The target is a ferric uptake regulation protein from Betaproteobacteria: MLSSRPTVSPSSAELLDRASERCKAHGALLTPIRRDVLGLLYETENGLKAYDLLAKVKELRSNATPPTVYRALDFLIEQGLVHKIERINQFVACRHDSHRFPGLFMVCRRCGKVSELHDHALMAALTQSILRAGHELDCHELEISSICPDCRQAGQGTHGV

The starting binder is an 85-residue minibinder: DIEKLLKELEKLERKLAKSPIKKKIKRKLLRKLRVVIVDIKQLLKKAKKMSKKEKKEKEDKYPYIEVVAKQQLIKFKRKIRKAEQ

Here is the predicted structure of the unmutated complex.
């Protein structure tokens, strides 16, 4: 856990209400199935693979089908509420009330923990450099391989998990 | 300059709405472009409300919004042109 000055994290209910307002601002609706999928993702810090997410959705809605869950994921990705982290093939909910183009993520190579990096100056400089090189940034997420704080501490011990 | 880029994005949205692109594809592109336009406007609104005590954060935010708007304009012009083919 980062922090010299932690703040109280928003509850899942608060995050879902903010997500609903975001969808409304975009002219869209966070329907019950979309809300359930997003809520399940808020309950996990590292996200879920599609199969695990489907299983959890079926626990809430016994008649849920894979196409329904995938359509909900597509909507949530479109709204910027969910990111697919390709390195670990998992879906992660965005916990921050901020707008990203694209999201910048650190992914721990040891445990798969995902942390989002929020730095407007960095993203501006990176995007500008790519444009100057004549490239177009064409991704929803940028992923940086890292070693997370927990794994760094475990590496200092001889027999961490 | 950000306002100019926003006007260009809104013009592109109107052009897309009137385009001969297949209805299902056009609807998807319009939804995505609308998200971008709304998010950029909200970023700009928040940046304008920042106090002088937030000077460094504000100074970082305007270049970011401008670069994002420029990148998104390029991206959607390409996507619309491809969809028209």
């Amino acid at each position: 856990m980062l922090s010299s000055r932690p703040t109280v994290s928003p509850s899942s209910a608060e995050l879902l209400d903010r997500a609903s307002e975001r969808c409304k601002a975009h002219g869209a609706l966070l329907t019950p199935i979309r809300r359930d999928v997003l809520g399940l993702l808020y309950e996990t810090e590292n996200g879920l693979k599609a199969y695990d997410l489907l299983a959890k959705v079926k626990e809430l809605r016994s008649n849920a089908t894979p196409p329904t869950v995938y359509r909900a994921l597509d909507f949530l990705i479109e709204q910027g509420l969910v990111h697919k982290i390709e390195r670990i093939n998992q879906f992660v909910a965005c916990r921050h009330d901020s707008h990203r183009f694209p999201g910048l993520f650190m992914v721990c190579r040891r445990c798969g923990k995902v942390s989002e990096l929020h730095d407007h100056a960095l993203m501006a400089a990176l995007t500008q450099s790519i444009l100057r090189a004549g490239h177009e940034l064409d991704c929803h997420e940028l992923e940086i391989s890292s070693i997370c704080p927990d794994c760094r501490q475990a590496g200092q011990g001889t027999h961490g998990v | 300059d950000i306002e100019k880029l926003l006007k260009e994005l809104e013009k592109l949205e109107r052009k897309l709405a009137k385009s001969p692109i297949k209805k299902k594809i056009k609807r998807k592109l319009l939804r995505k472009l609308r998200v971008v336009i709304v998010d950029i406007k909200q970023l700009l609104k928040k940046a304008k409300k920042m106090s002088k005590k937030e000077k460094k954060e504000k100074e970082d935010k305007y270049p970011y919004i401008e670069v994002v708007a420029k990148q998104q304009l390029i991206k959607f012009k390409r996507k619309i042109r491809k969809a028209e083919q």

The binder's second helix, including positions 31 to 46, faces the target's His26, Glu78 and the loop around Phe101. Its third helix, including positions 60 to 78, follows the target helix from His120 to Leu131 and reaches the loop at Glu136 to Asp138.

All structures here are predicted, and the binding verdicts are computed from them, not measured. Each mutant is made from the best design so far, the incumbent, and compared with it. Mutations are always in the binder, and the residues they touch are the target's.

## Positions 64 and 67

What do tyrosine 64 to phenylalanine and valine 67 to alanine do to affinity? Tyr64 hydrogen-bonds to Phe101's backbone and packs against His120, Met123 and Ala124, while Val67 meets Thr127 and Gln128.

They lower predicted affinity. Phe64 lacks the hydrogen bond and Ala67 reaches only Thr127; either loss could be responsible.

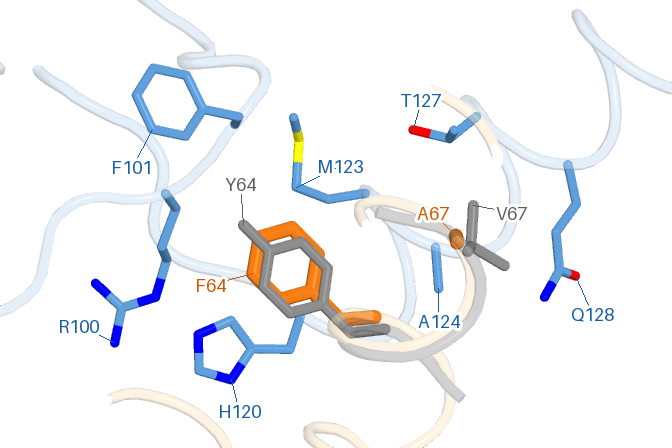
Tyrosine 64 to phenylalanine and valine 67 to alanine near Phe101 and Thr127, with old side chains gray, new ones orange and target residues blue. The close-ups each come from a single predicted structure, whose polar contacts are dashed; the text goes by what most predictions agree on, which may be fewer bonds.

## Positions 63 and 71

Could proline 63 to glutamate and glutamine 71 to glycine tighten the hold? Pro63 grazes Ala124. Gln71 lies against Thr127 and Leu137, hydrogen-bonding to the latter's backbone.

No, the predicted hold is far looser, with no reliable docking. Glycine cannot make that side-chain bond and tends to destabilize helices, which may contribute.

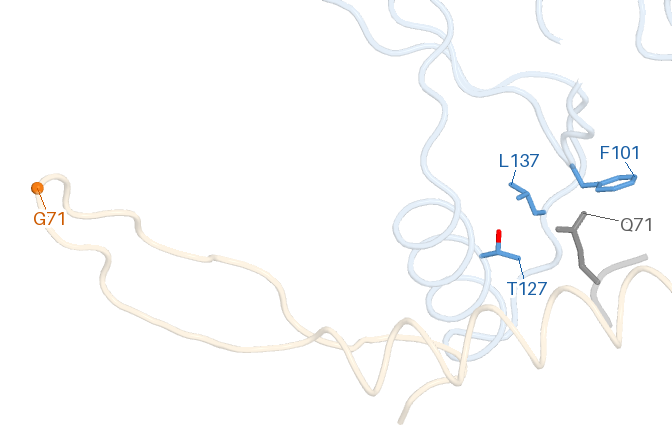
Glutamine 71 to glycine, overlaid on the incumbent's pose, near Thr127 and Leu137.

## Positions 31, 39 and 43

Are arginine 31 to threonine, aspartate 39 to asparagine and leucine 43 to phenylalanine beneficial? Arg31 forms a salt bridge with Glu78. Asp39 forms one with Arg22 and hydrogen-bonds to His26 and His99. Leu43 brushes His99 and Phe101.

No, they are predicted to be highly detrimental, and the binder's placement becomes uncertain. Removing two charged partners at once is a plausible cause.

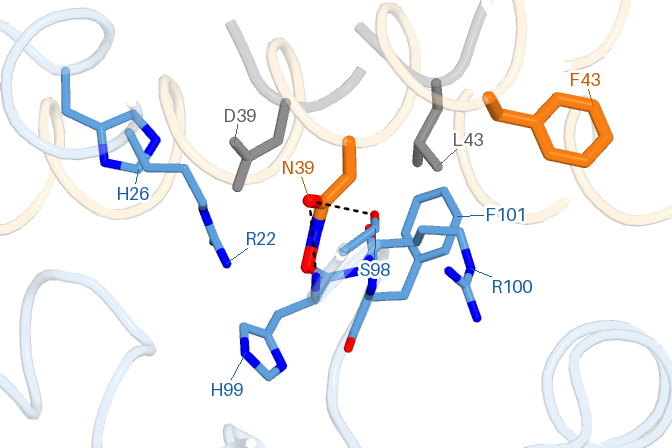
Aspartate 39 to asparagine and leucine 43 to phenylalanine near Arg22, His26 and Phe101.

## Positions 60 and 64

How do aspartate 60 to methionine and tyrosine 64 to leucine affect binding? Asp60 rests on Ala121, and Tyr64 sits between Phe101 and the target helix.

Very negatively, the prediction says. Met60 still touches Ala121, and Leu64 keeps tyrosine's neighbors without its hydrogen bond. Leucine may fill this space less well than a flat ring.

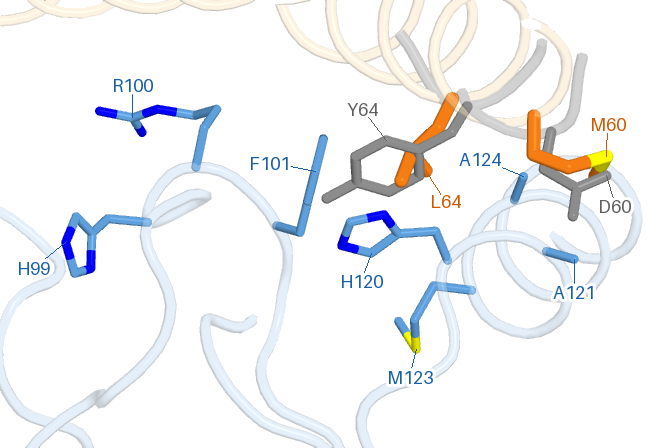
Tyrosine 64 to leucine and aspartate 60 to methionine near Phe101, His120 and Ala121.

## Positions 36, 42 and 78

What happens to affinity with valine 36 to lysine, glutamine 42 to histidine and arginine 78 to leucine? Val36 just reaches Phe101, as Gln42 does Ala25. Arg78 forms salt bridges with Glu136 and Asp138.

Predicted affinity falls sharply, and no convincing complex emerges. Leucine cannot pair with those acids, though a new charge beside Phe101 could also hurt.

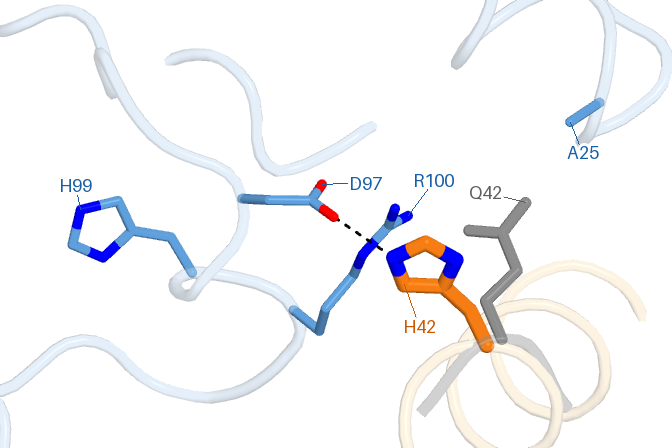
Glutamine 42 to histidine near Ala25, Asp97 and Arg100.

## Positions 31, 35 and 64

Could arginine 31 to tyrosine, valine 35 to threonine and tyrosine 64 to tryptophan give a firmer grip? The old residues contact Glu78, His26 and the Phe101–Met123 region, respectively.

No, the modelled grip stays similar, although the binder shifts. Tyr31 hydrogen-bonds to Gln79, Thr35 stays on His26, and Trp64 packs against Phe101 and His120. Another aromatic ring seems acceptable at 64.

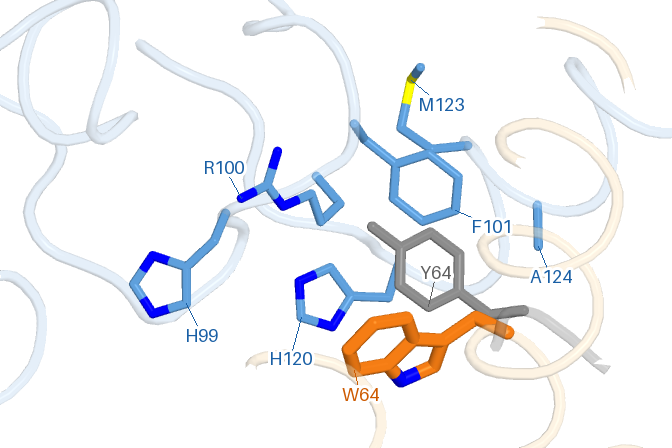
Tyrosine 64 to tryptophan near Phe101, His120 and Met123.

## Positions 34 and 64

Do arginine 34 to histidine and tyrosine 64 to isoleucine help engagement? Arg34 skims His26, while Tyr64 supplies packing and its bond to Phe101.

No, they are predicted to harm it greatly. His34 stays peripheral, and Ile64 touches the same four residues as tyrosine, without the hydrogen bond. As with leucine, shape may matter more than mere contact.

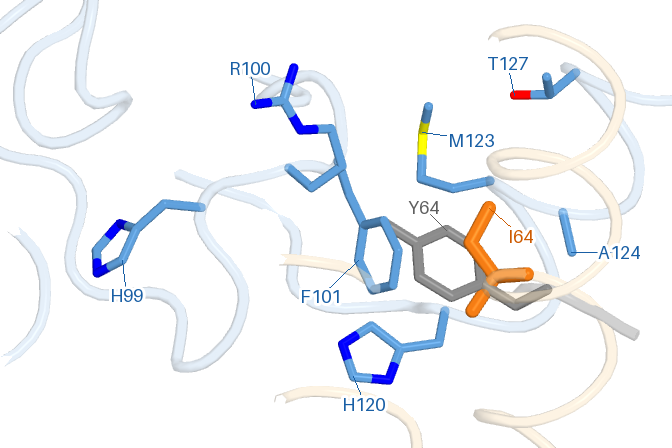
Tyrosine 64 to isoleucine near Phe101, His120 and Met123.

## Positions 46 and 64

What is the impact of lysine 46 to arginine and tyrosine 64 to arginine? Lys46 hardly reaches Asp97, and Tyr64 lies against His120, Met123 and Ala124.

Strongly negative in the model, which finds no dependable pose. The first swap is conservative, so a charge among the largely nonpolar neighbors of 64 is the likelier problem.

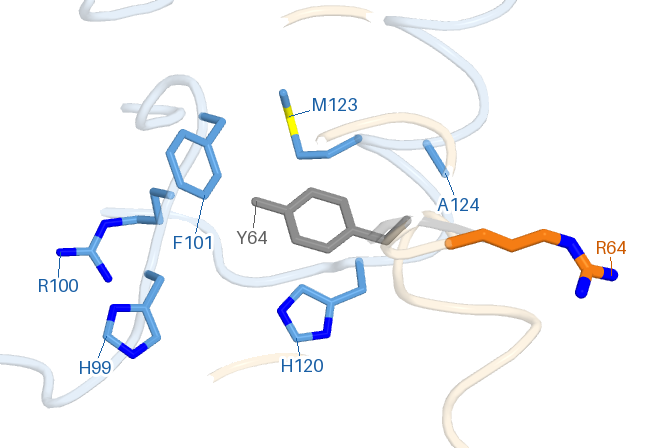
Tyrosine 64 to arginine, overlaid on the incumbent's pose, near Phe101 and Met123.

## Positions 67 and 74

What do valine 67 to alanine and isoleucine 74 to valine do to affinity? Val67 packs against Thr127 and Gln128, and Ile74 lightly touches Leu131 and Glu136.

They lower predicted affinity greatly. Ala67 trades Gln128 for Ala124, and Val74 loses Leu131. Shrinking both probably loosens the packing along the target helix, though the contact changes look modest for such a drop.

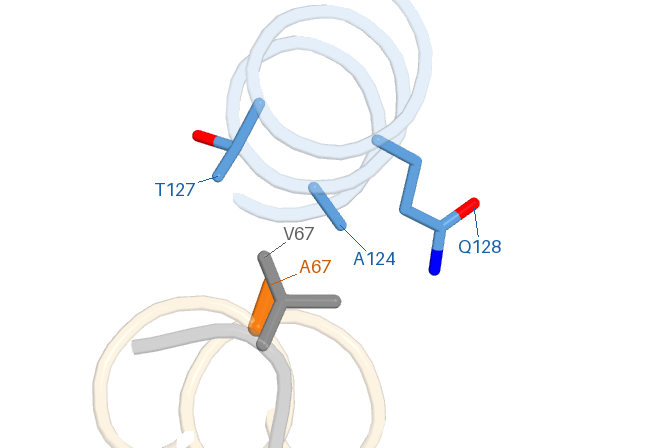
Valine 67 to alanine near Ala124, Thr127 and Gln128.

## Positions 61 and 64

Could lysine 61 to glutamine and tyrosine 64 to aspartate strengthen the hold? Both old residues lean on His120, with Tyr64 also reaching Phe101, Met123 and Ala124.

No, the computed hold is much weaker, without a trustworthy pose. Short, charged aspartate is probably a poor substitute for a ring here.

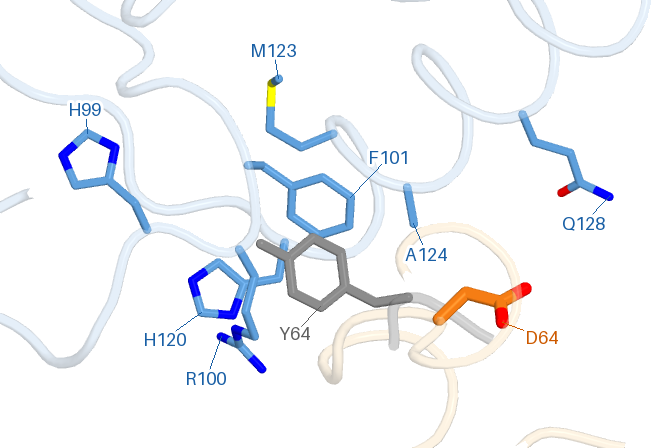
Tyrosine 64 to aspartate near Phe101, His120 and Met123.

## Positions 42 and 71

Can glutamine 42 to tryptophan and glutamine 71 to asparagine be considered beneficial? Gln42 is barely in contact with Ala25, while Gln71 meets Thr127 and bonds to Leu137's backbone.

Yes, they are predicted to be beneficial, and this mutant becomes the incumbent. Trp42 packs against Arg22 and Asp97, and Asn71 keeps the backbone bond while adding Leu131. Either the broad ring or the shorter amide could improve the fit. The binder's Tyr64 loses its hydrogen bond, so that bond appears dispensable.

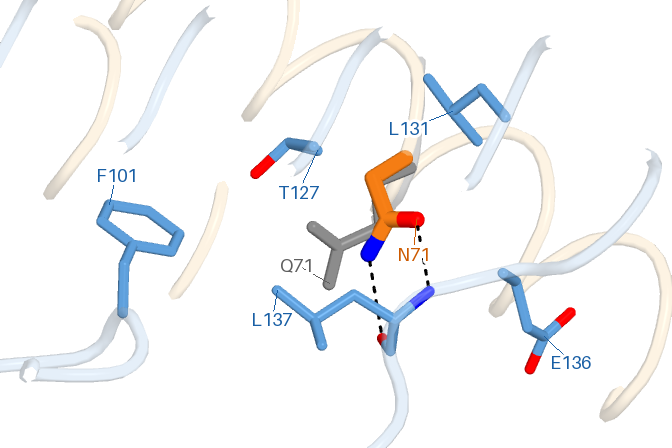
Glutamine 71 to asparagine near Thr127, Leu131 and Leu137.

## Positions 46 and 78

How would you rate lysine 46 to serine and arginine 78 to valine? In the new incumbent, Lys46 forms a salt bridge with Asp97, and Arg78 with Glu136 and Asp138.

Very negative, by prediction, with no settled docking. Neither replacement can form salt bridges, and the earlier result with leucine casts suspicion on losing Arg78.

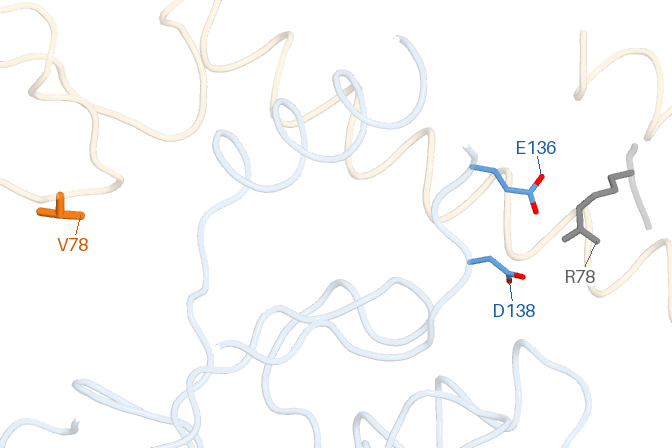
Arginine 78 to valine, overlaid on the incumbent's pose, near Glu136 and Asp138.

## Positions 31, 64 and 75

How does affinity respond to arginine 31 to tyrosine, tyrosine 64 to phenylalanine and lysine 75 to arginine? Arg31 pairs with Glu78 and Lys75 with Asp138. Tyr64 now packs against Ser98, His120 and Met123.

Predicted affinity is essentially unchanged, so the incumbent stays. Tyr31 hydrogen-bonds to Gln79 and His26's backbone, Arg75 keeps the salt bridge, and Phe64 keeps tyrosine's contacts. Here the ring seems to suffice without its hydroxyl.

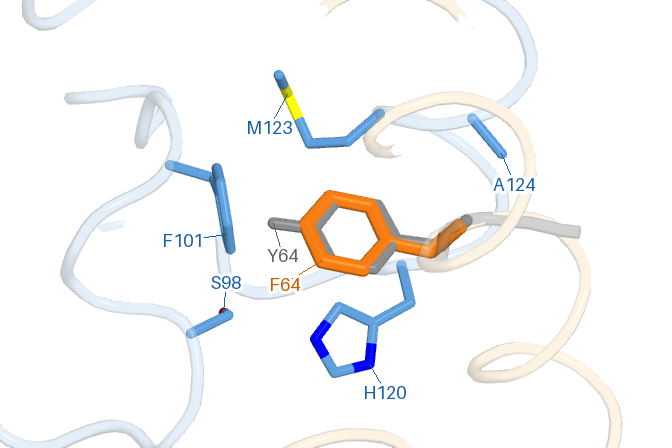
Tyrosine 64 to phenylalanine near Ser98, His120 and Met123.

## Positions 31, 46 and 63

Could arginine 31 to tyrosine, lysine 46 to histidine and proline 63 to leucine tighten the hold? Arg31 and Lys46 pair with Glu78 and Asp97, while Pro63 grazes Ala124.

Yes, the predicted hold is tighter, and all three mutations join the incumbent. Tyr31 hydrogen-bonds to Gln79, His46 has no stable contact, and Leu63 packs against Ala124. Leucine's nonpolar bulk and helix preference may explain the gain, though its effect is not isolated. Neither lost salt bridge appears essential.

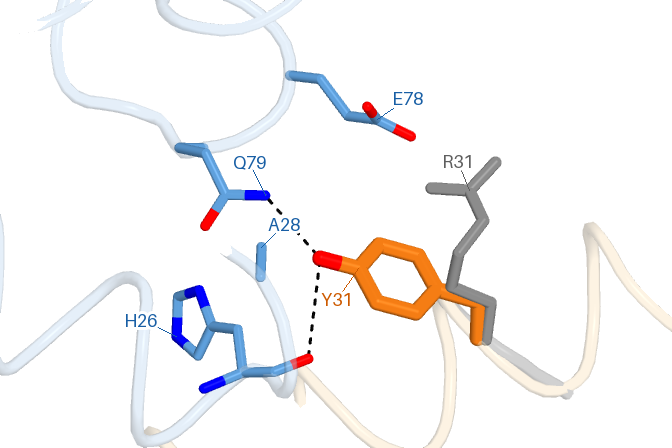
Arginine 31 to tyrosine near His26, Glu78 and Gln79.

## Positions 31, 68 and 71

Are tyrosine 31 to arginine, valine 68 to threonine and asparagine 71 to lysine favorable? Tyr31 bonds to Gln79 and Val68 rests on Phe101. Asn71 nestles among Thr127, Leu131 and Leu137.

No, they are predicted to be severely detrimental, leaving the pose unresolved. Earlier incumbents carried Arg31, so the likelier causes are a polar group against Phe101 or a long, charged side chain at 71.

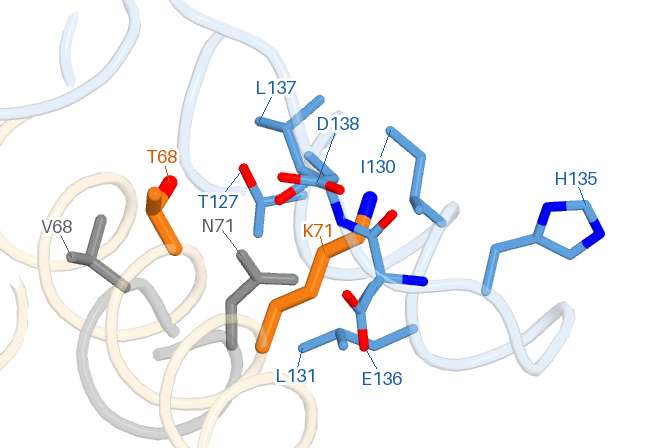
Asparagine 71 to lysine and valine 68 to threonine, overlaid on the incumbent's pose, near Thr127, Leu131 and Leu137.

## Positions 42, 71 and 75

What effect do tryptophan 42 to glutamate, asparagine 71 to histidine and lysine 75 to arginine have? Trp42 now covers Asp97, Ser98 and Arg100, Asn71 bonds to Leu137's backbone, and Lys75 pairs with Asp138.

A negative one, the model suggests. His71 preserves asparagine's contacts and Arg75 adds a salt bridge to Glu136, but Glu42 makes no lasting contact. Losing tryptophan's broad surface is the likeliest cost.

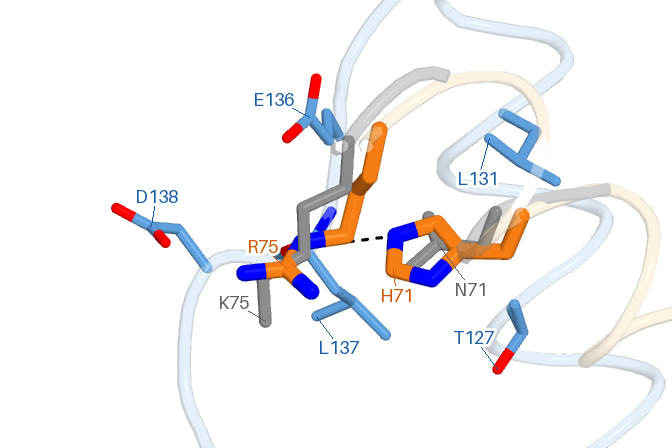
Asparagine 71 to histidine and lysine 75 to arginine near Leu137, Glu136 and Asp138.

## What this target wants

The best design is the remaining incumbent: DIEKLLKELEKLERKLAKSPIKKKIKRKLLYKLRVVIVDIKWLLKHAKKMSKKEKKEKEDKYLYIEVVAKNQLIKFKRKIRKAEQ

It carries arginine 31 to tyrosine, glutamine 42 to tryptophan, lysine 46 to histidine, proline 63 to leucine and glutamine 71 to asparagine. Its interface is confidently modelled, and its predicted binding is far better than the starting binder's.

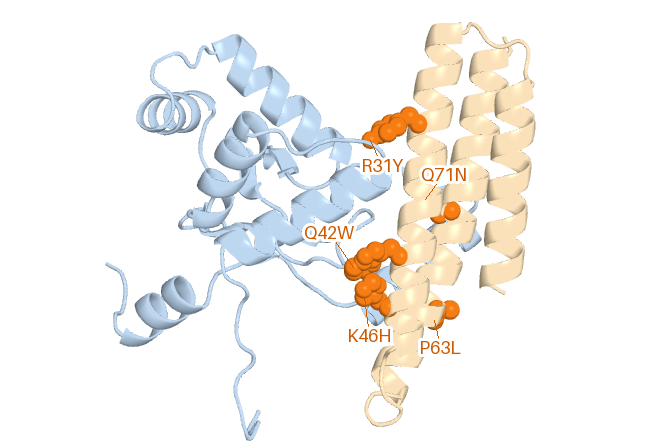
The final complex, with the target pale blue, the binder pale orange and side chains that differ from the start as orange spheres.

Every mutant combined mutations, so preferences at single positions are inferences. On the binder's third helix, the predictions favor an aromatic ring at 64, nonpolar side chains at 63, 67 and 68, and a compact amide at 71 that bonds to the target's Leu137 backbone. They also favor positive charges at 75 and 78, facing the target's Glu136 and Asp138.

On the second helix, they favor tryptophan at 42 against the target's loop, aspartate at 39 beside its His26 and Arg100, and nonpolar residues at 36, 40 and 43 around its Phe101. Position 31 accepts tyrosine or arginine, and 46 needs no steady contact.

The predictions argue against aliphatic or charged residues at 64, alanine at 67, glycine or lysine at 71, and giving up the arginine at 78.